# Designing a minibinder against RsfS

The target is ribosomal silencing factor RsfS from a Rickettsiales bacterium.

Target sequence: MQKALYIKKLLKKVLELLNDAKSVNIEVIDVGNRSSIADFIIITEGNSSRHVNAIVGRLSKELKNKILSIEGLPRADWALVDFGDLIIHVFKPEVRQYYNLEKLWDHGAPEEKQKIKKL

Starting binder sequence: SNMTAFEQLIALLEELSAKVEAGELTAAQFMEEFLKTFNEKEFEPPEEEQPIGILFALYLYAKGERVEREWVKRNGGPFPAAINQ

In silico complex, binder last:
């Protein structure tokens, strides 16, 4: 499978799982031409440490064979799921605020509609 | 032809991350050096790009902690940079 098609398929599946797990404020950022670290970053929220654990658990259950590492569990103030070229950050709202990450959200964007921000 | 401020920030993160992988910095020292440079605003990326730099820093910090844990597990002793505190 070509890398571009693989990443698009993975991105679509991850977004489906994140929505199914009721994560909120999902933002997808295309960073592929600005960094060798990854092609995409997703940030999203769980409303509690238990919810963050559940979100990551859903990703792990369905995509374990594609995950390189998971960090931040079980404390889950902030969790990270590393797929290689796709990096997922799952925050509690107060941690997202602490890092001043609200600037990444488009205040006028429709709810639950996914936008890919290109840097 | 020069790197943008954001690209310079990413290059710094990659350089510091390589030092953690080599045992020259702890993950904590990685983050301290990054935040010091970021707060000094020597690269000052556009405001909309600054949070992305932070997201990459958080990723590499977590990776660095894993590197430390795996090194300790493999070698049975403290991570080299942790000794130089």
């Amino acid at each position: 499978m070509q890398k571009a098609l693989y990443i698009k398929k993975l991105l679509k599946k991850v977004l489906e799982l994140l929505n199914d797990a009721k994560s909120v404020n999902i933002e997808v950022i295309d960073v592929g031409n600005r960094s060798s670290i990854a092609d995409f970053i997703i940030i999203t929220e769980g409303n509690s440490s238990r919810h963050v654990n559940a979100i990551v658990g859903r990703l792990s259950k369905e995509l374990k064979n594609k995950i390189l590492s998971i960090e931040g569990l079980p404390r889950a103030d902030w969790a990270l799921v590393d797929f290689g070229d796709l990096i997922i950050h799952v925050f509690k709202p107060e941690v997202r605020q602490y890092y001043n990450l609200e600037k990444l959200w488009d205040h006028g964007a429709p709810e639950e509609k996914q936008k890919i921000k290109k840097l | 032809s020069n790197m943008t401020a954001f690209e310079q920030l990413i290059a710094l993160l990659e350089e510091l991350s390589a030092k953690v992988e080599a045992g020259e910095l702890t993950a904590a020292q990685f983050m301290e050096e990054f935040l010091k440079t970021f707060n000094e605003k020597e690269f000052e990326p556009p405001e909309e790009e600054q949070p992305i730099g932070i997201l990459f820093a958080l990723y590499l910090y977590a990776k660095g902690e894993r590197v430390e844990r795996e090194w300790v597990k493999r070698n049975g002793g403290p991570f080299p940079a942790a000794i130089n505190q």

Nothing here is measured in a laboratory: all structures and effects on binding are a model's predictions.

## 1. A62R and R66F

The starting design is the first baseline. Its A62 rests against target E71 and W78, while its R66 touches target S69 and forms a salt bridge with E71. What happens with A62R and R66F?

The calculation strongly disfavors this variant and cannot place it reliably. Phenylalanine cannot replace the salt bridge, and an arginine one turn away apparently does not compensate.

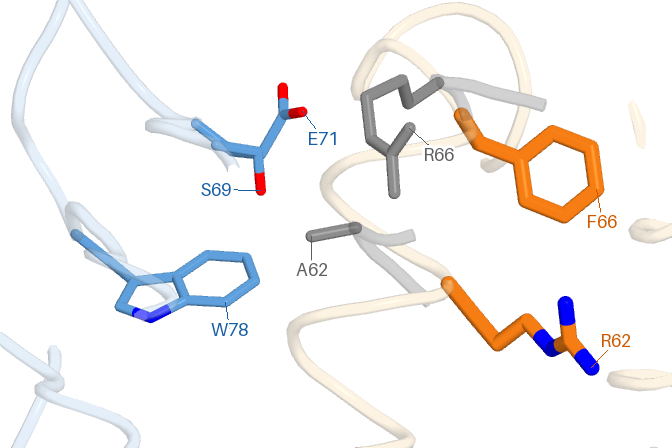
A62R and R66F near target S69, E71 and W78, with old side chains gray, new ones orange and target residues blue. In every panel, a dashed line is a polar contact in that particular model; only those that persist from model to model count as bonds in the text.

## 2. F56V, R66N and R69H

Binder F56 sits against target V31, S35, I37 and I41, and binder R66 and R69 both pair with target E71. How do F56V, R66N and R69H fare?

The variant ranks far lower, with its position uncertain. Valine probably fills less of the nonpolar patch, and neither arginine replacement offers a dependable positive charge.

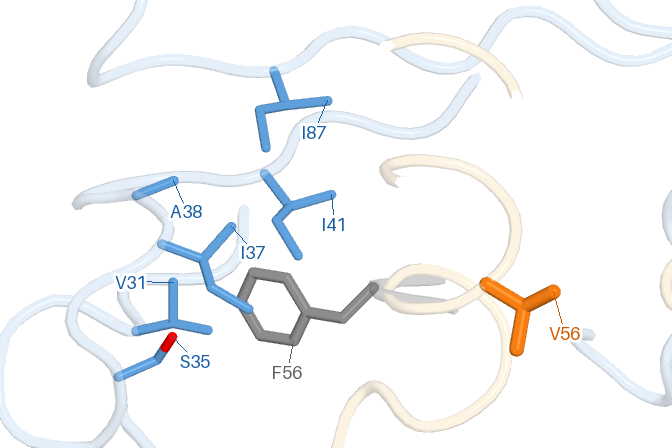
F56V beside target V31, S35, I37 and I41.

## 3. T4D and I54W

The binder's loop residue T4 grazes target R34, and I54 on its third helix leans on target Y99. What follows from T4D and I54W?

This pair is heavily disfavored, and no trustworthy complex emerges. Tryptophan may be too bulky beside the tyrosine, although the added aspartate could also matter.

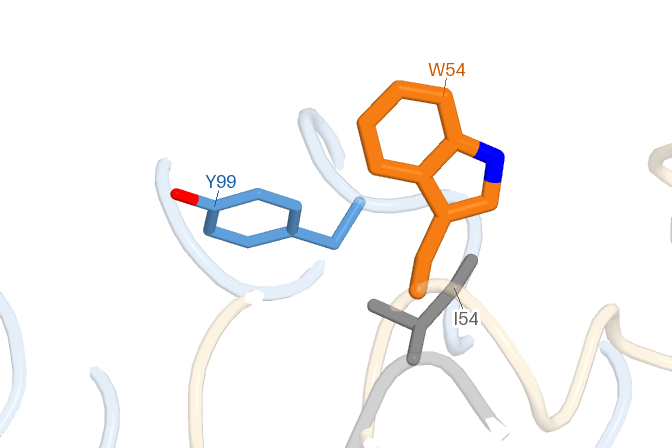
I54W next to target Y99.

## 4. E14K and L60F

E14, on the binder's first helix, only brushes target S36 and I37, and L60, on its third, just reaches that same isoleucine. What do E14K and L60F do?

The variant ranks higher and becomes the baseline. Binder K14 hydrogen-bonds to target S36, and both new side chains pack against target I37, plausibly covering it better. Binder K63 also gains a hydrogen bond to target S69 and a salt bridge to target D82, which binder Y59 releases. Neither swap can be credited alone.

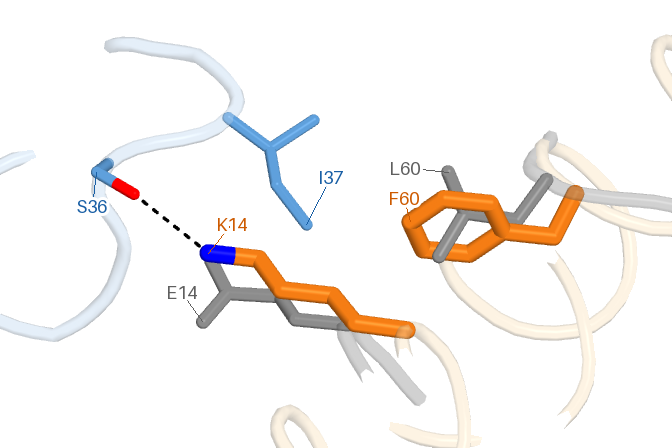
E14K and L60F with target S36 and I37.

## 5. F6H and L58F

F6 on the binder's first helix lies against target R34, and binder L58 nestles among target W78, F91 and Y99. How does the interface take F6H and L58F?

The ranking drops sharply, and the model finds no convincing placement. A rigid ring may crowd the aromatic cluster that leucine fits, while histidine may pack less well against the arginine.

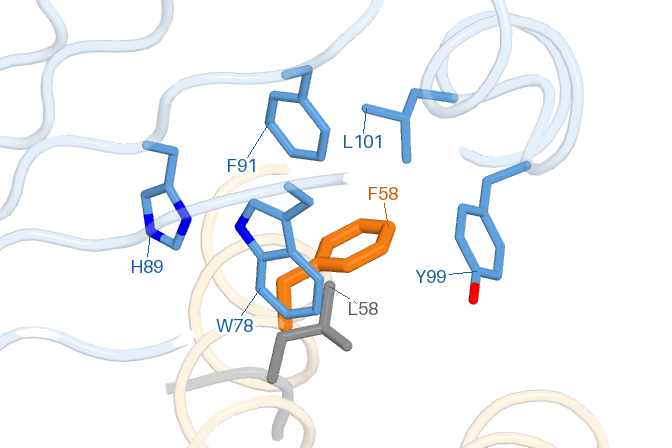
L58F among target W78, F91 and Y99.

## 6. F6D and K63H

Binder F6 contacts target R34, while binder K63 bonds with target S69 and D82. Where do F6D and K63H leave the design?

It ranks far below the baseline. Binder D6 forms a salt bridge with target R34, but H63 keeps no steady contact and the binder shifts. The new charge pair seemingly cannot repay what is lost.

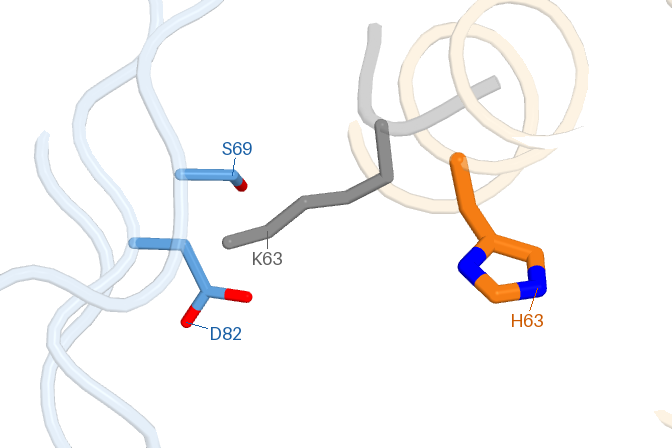
K63H near target S69 and D82.

## 7. I10E, P46S and A62M

Binder I10 touches target I37, binder A62 meets target E71 and W78, and the binder's loop residue P46 has no steady partner. What comes of I10E, P46S and A62M?

The ranking is essentially unchanged, so the baseline stays. Binder E10 hydrogen-bonds to target S35 and S36, and binder M62 reaches target L80. Lost contacts with target K103 and L104 may offset these gains.

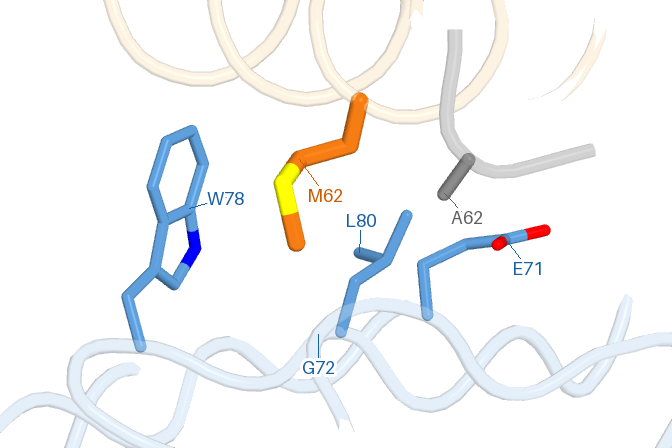
A62M beside target E71, W78 and L80.

## 8. L55Y and R66N

Binder L55 is surrounded by target I41, I43, H89, F91 and L104, and binder R66 pairs with target E71. What is the effect of L55Y and R66N?

The calculation disfavors them by a wide margin and leaves the docking unresolved. Tyrosine may overfill a largely nonpolar pocket, and asparagine gives up a salt bridge.

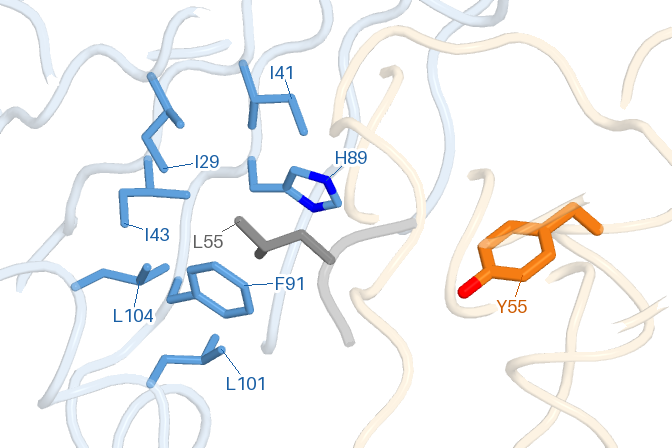
L55Y among target I41, I43, H89, F91 and L104.

## 9. F6Y and R66D

With binder F6 against target R34 and binder R66 bridging to target E71, how do F6Y and R66D compare with the baseline?

They rank much lower, without a dependable bound arrangement. Aspartate would probably repel the target's glutamate, though the added hydroxyl at binder position 6 may contribute.

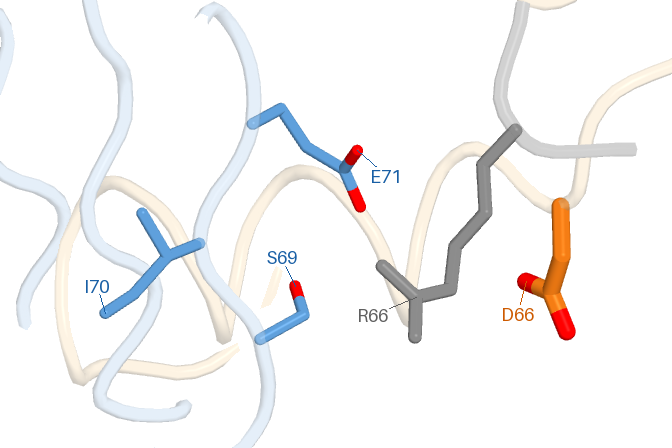
R66D near target S69, I70 and E71.

## 10. L58D, R66T and R69Y

Binder L58 contacts target W78, F91 and Y99, while binder R66 and R69 share target E71. What do L58D, R66T and R69Y bring?

The variant is strongly disfavored, and its contacts cannot be read with confidence. Burying a charge among aromatic rings is likely costly, as is removing both salt bridges.

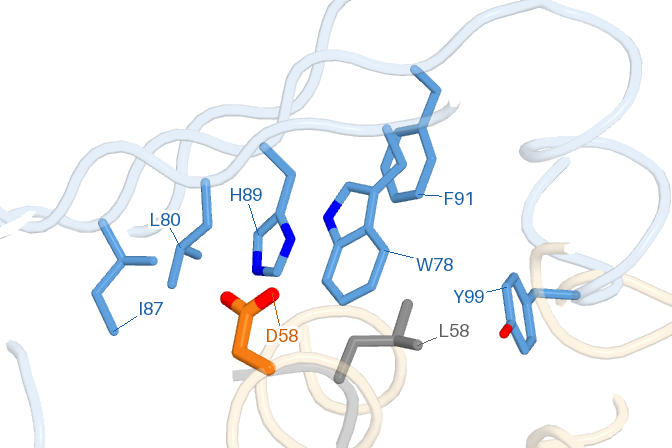
L58D with target W78, F91 and Y99.

## 11. K36E, P51E and F60L

K36 on the binder's second helix has no lasting target contact, binder P51 touches target L104, and binder F60 covers target I37. What happens under K36E, P51E and F60L?

The design falls far down the ranking. The binder moves, its E51 merely skimming target N100 and its L60 hardly reaching target I37. Weaker nonpolar packing at both spots is a plausible cause.

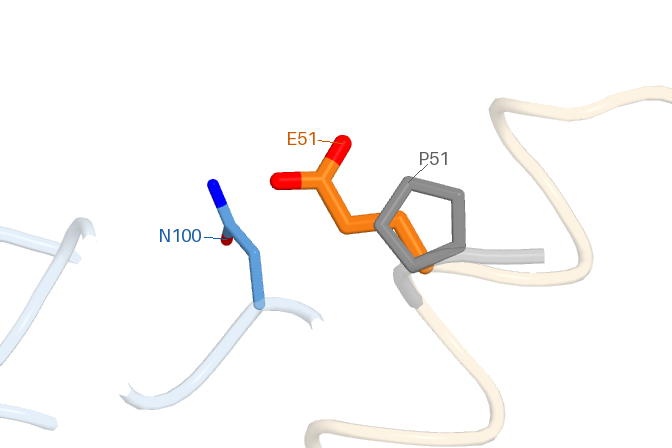
P51E near target N100.

## 12. T37S, F56L and F60L

Binder T37 makes no steady contact, binder F56 spans target V31, S35, I37 and I41, and binder F60 also meets target I37. How are T37S, F56L and F60L received?

This variant ranks lower. Both leucines touch target I37, but binder L56 no longer packs against target V31 or S35, suggesting that this patch suits the broader phenylalanine.

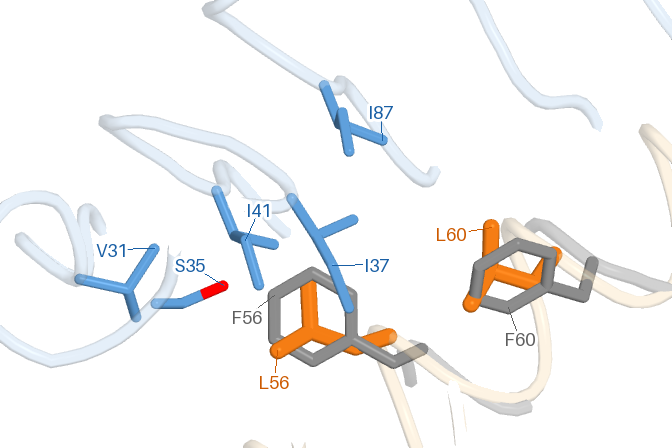
F56L and F60L with target V31, S35, I37 and I41.

## 13. L55Y, K63Y and R69T

Binder L55 fills the pocket around target I43 and F91, binder K63 links to target S69 and D82, and binder R69 pairs with target E71. What results from L55Y, K63Y and R69T?

The calculation heavily disfavors the trio and settles on no clear binding mode. Pocket crowding is again possible, but two lost salt bridges prevent blaming it alone.

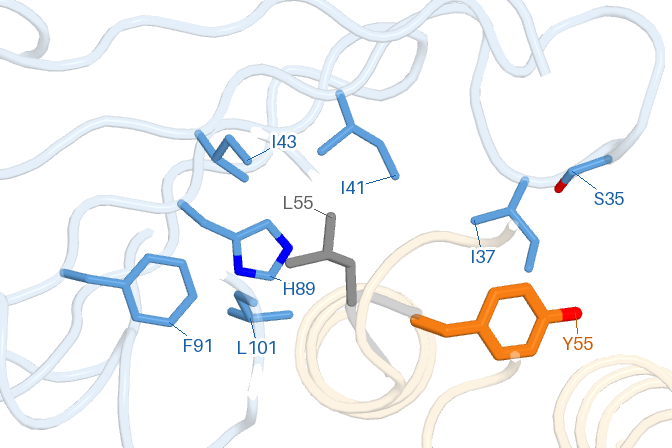
L55Y beside target I41, I43, H89 and F91.

## 14. L55I and L58D

Binder L55 and L58 share target F91, with the first also against target I41 and I43 and the second against target W78 and Y99. What about L55I with L58D?

The variant ranks far lower and cannot be docked convincingly. A charge in the aromatic cluster is the likelier problem, although isoleucine's different branching could also disturb the fit.

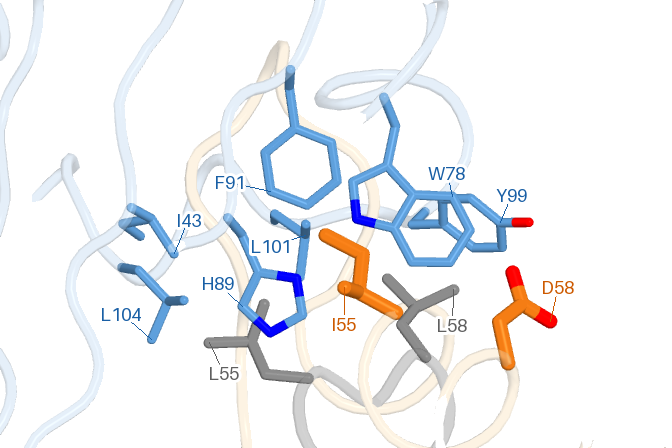
L55I and L58D among target I43, W78, F91 and Y99.

## 15. A62M and K73R

Binder A62 touches target E71 and W78, whereas K73, farther along the same helix, has no regular target partner. How do A62M and K73R rank?

They land far below the baseline. The binder shifts, and its M62 touches only target E71. Since A62M also appears in the neutral seventh variant, its companions seem to matter, and the contacts leave the size of this drop unexplained.

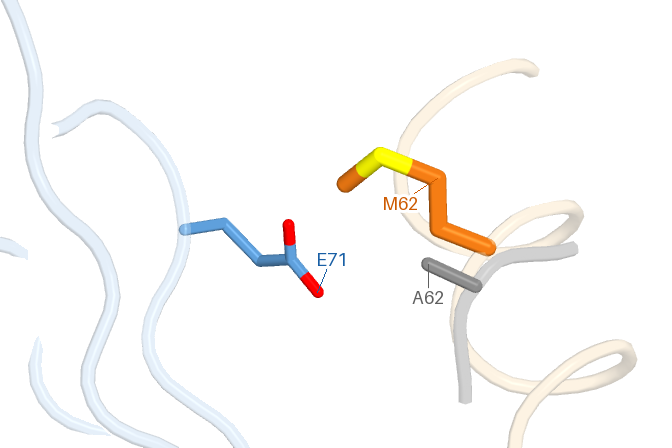
A62M next to target E71.

## 16. E48K and Y59K

The binder's loop residue E48 grazes target L119, and its Y59 lies on target I37, L80 and I87. What changes with E48K and Y59K?

The pair is strongly disfavored. Binder K48 has no steady contact, K59 keeps the tyrosine's neighbors, and K63 loses its bonds to target S69 and D82. Lysine may suit the nonpolar patch poorly and disturb the nearby charge pair.

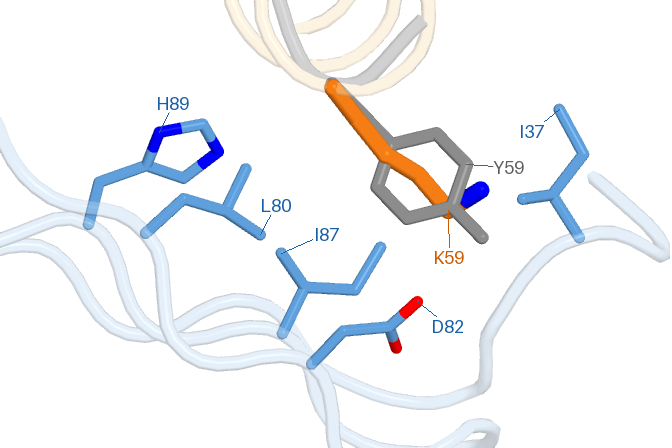
Y59K with target I37, L80, D82 and I87.

## 17. F6M and E47K

Binder F6 rests on target R34, and E47 in the binder's loop forms a salt bridge with target K103. Where do F6M and E47K lead?

The ranking is much lower, and the placement is doubtful. Charge reversal could repel the target's lysine, while losing the aromatic ring may add to the cost.

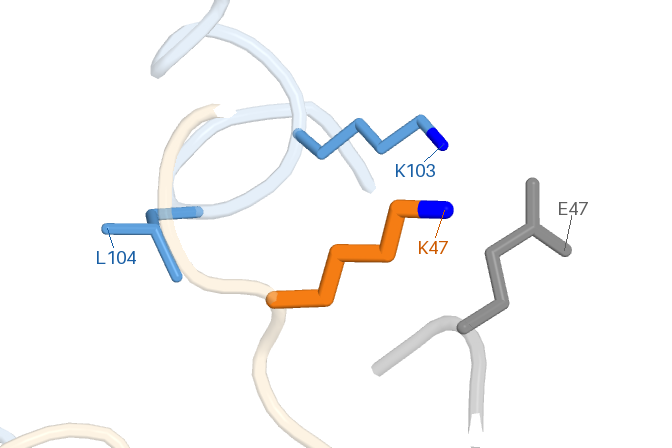
E47K near target K103 and L104.

## 18. A28D, P46S and G53L

The binder's A28 in the second helix, P46 in a loop and G53 in the third helix all lack steady target contacts. What do A28D, P46S and G53L do?

The calculation favors this variant, making it the baseline. None of the new residues holds a target contact, and binder E47 loses its bridge to target K103, so contacts do not explain the gain. Replacing glycine may stabilize the binding helix, but no variant isolates that swap.

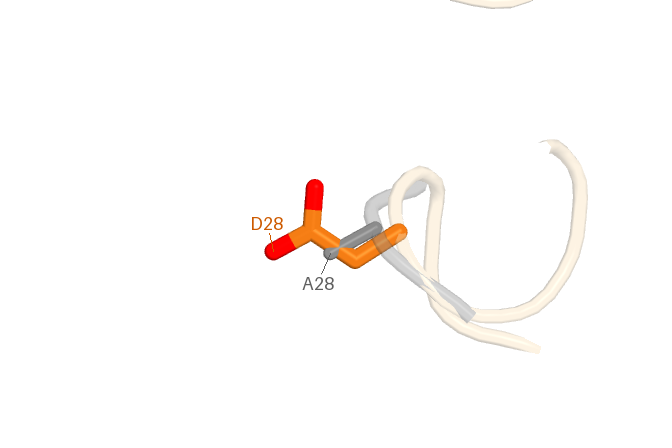
A28D, with no target residue close enough to be drawn.

## 19. F6I, E47D and A62K

Binder F6 now touches target R34 and L119, binder E47 brushes target K103, and binder A62 meets target E71 and W78. How do F6I, E47D and A62K fare?

The variant ranks lower. Binder D47 bridges to target K103 and binder K62 reaches target L80, but binder I6 scarcely meets target R34 and binder L55 loses target F91. The lost packing may outweigh the additions.

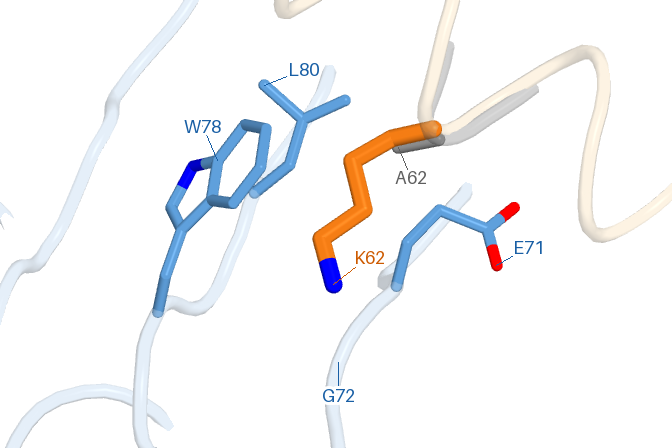
A62K beside target E71, W78 and L80.

## The resulting design

The best design is variant 18, which carries E14K, A28D, P46S, G53L and L60F. It ranks far higher than the start, and its interface is predicted with confidence.

Final sequence: SNMTAFEQLIALLKELSAKVEAGELTADQFMEEFLKTFNEKEFEPSEEEQPILILFALYFYAKGERVEREWVKRNGGPFPAAINQ

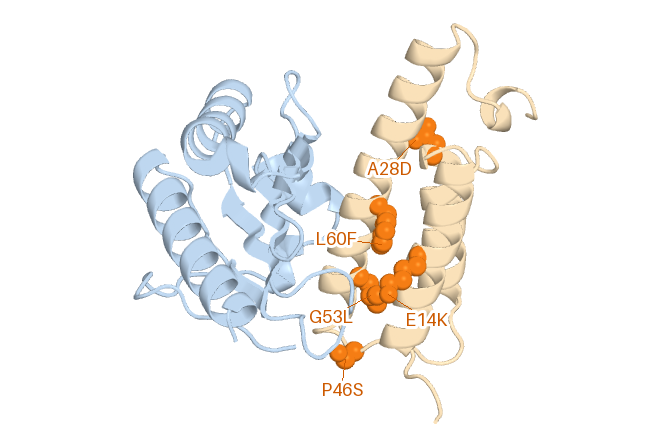
The whole final complex, with the target pale blue, the binder pale orange and side chains that differ from the start as orange spheres.

Because the swaps come in groups, preferences at single positions are inferences. The predictions favor a third helix with a closely fitted hydrophobic face: L55 in the pocket around target I41, I43 and F91, L58 against target W78, F91 and Y99, and I54 beside target Y99. They also favor aromatic binder residues F56, Y59 and F60 around target I37, supported from the first helix by K14 at target S36 and F6 at target R34.

Beside that face, the predictions favor positive side chains, with binder K63 facing target D82 and binder R66 and R69 facing target E71. They disfavor variants that remove these charges, enlarge binder positions 54, 55 or 58, shrink 56 or 60, or put a charge at 51, 58 or 59.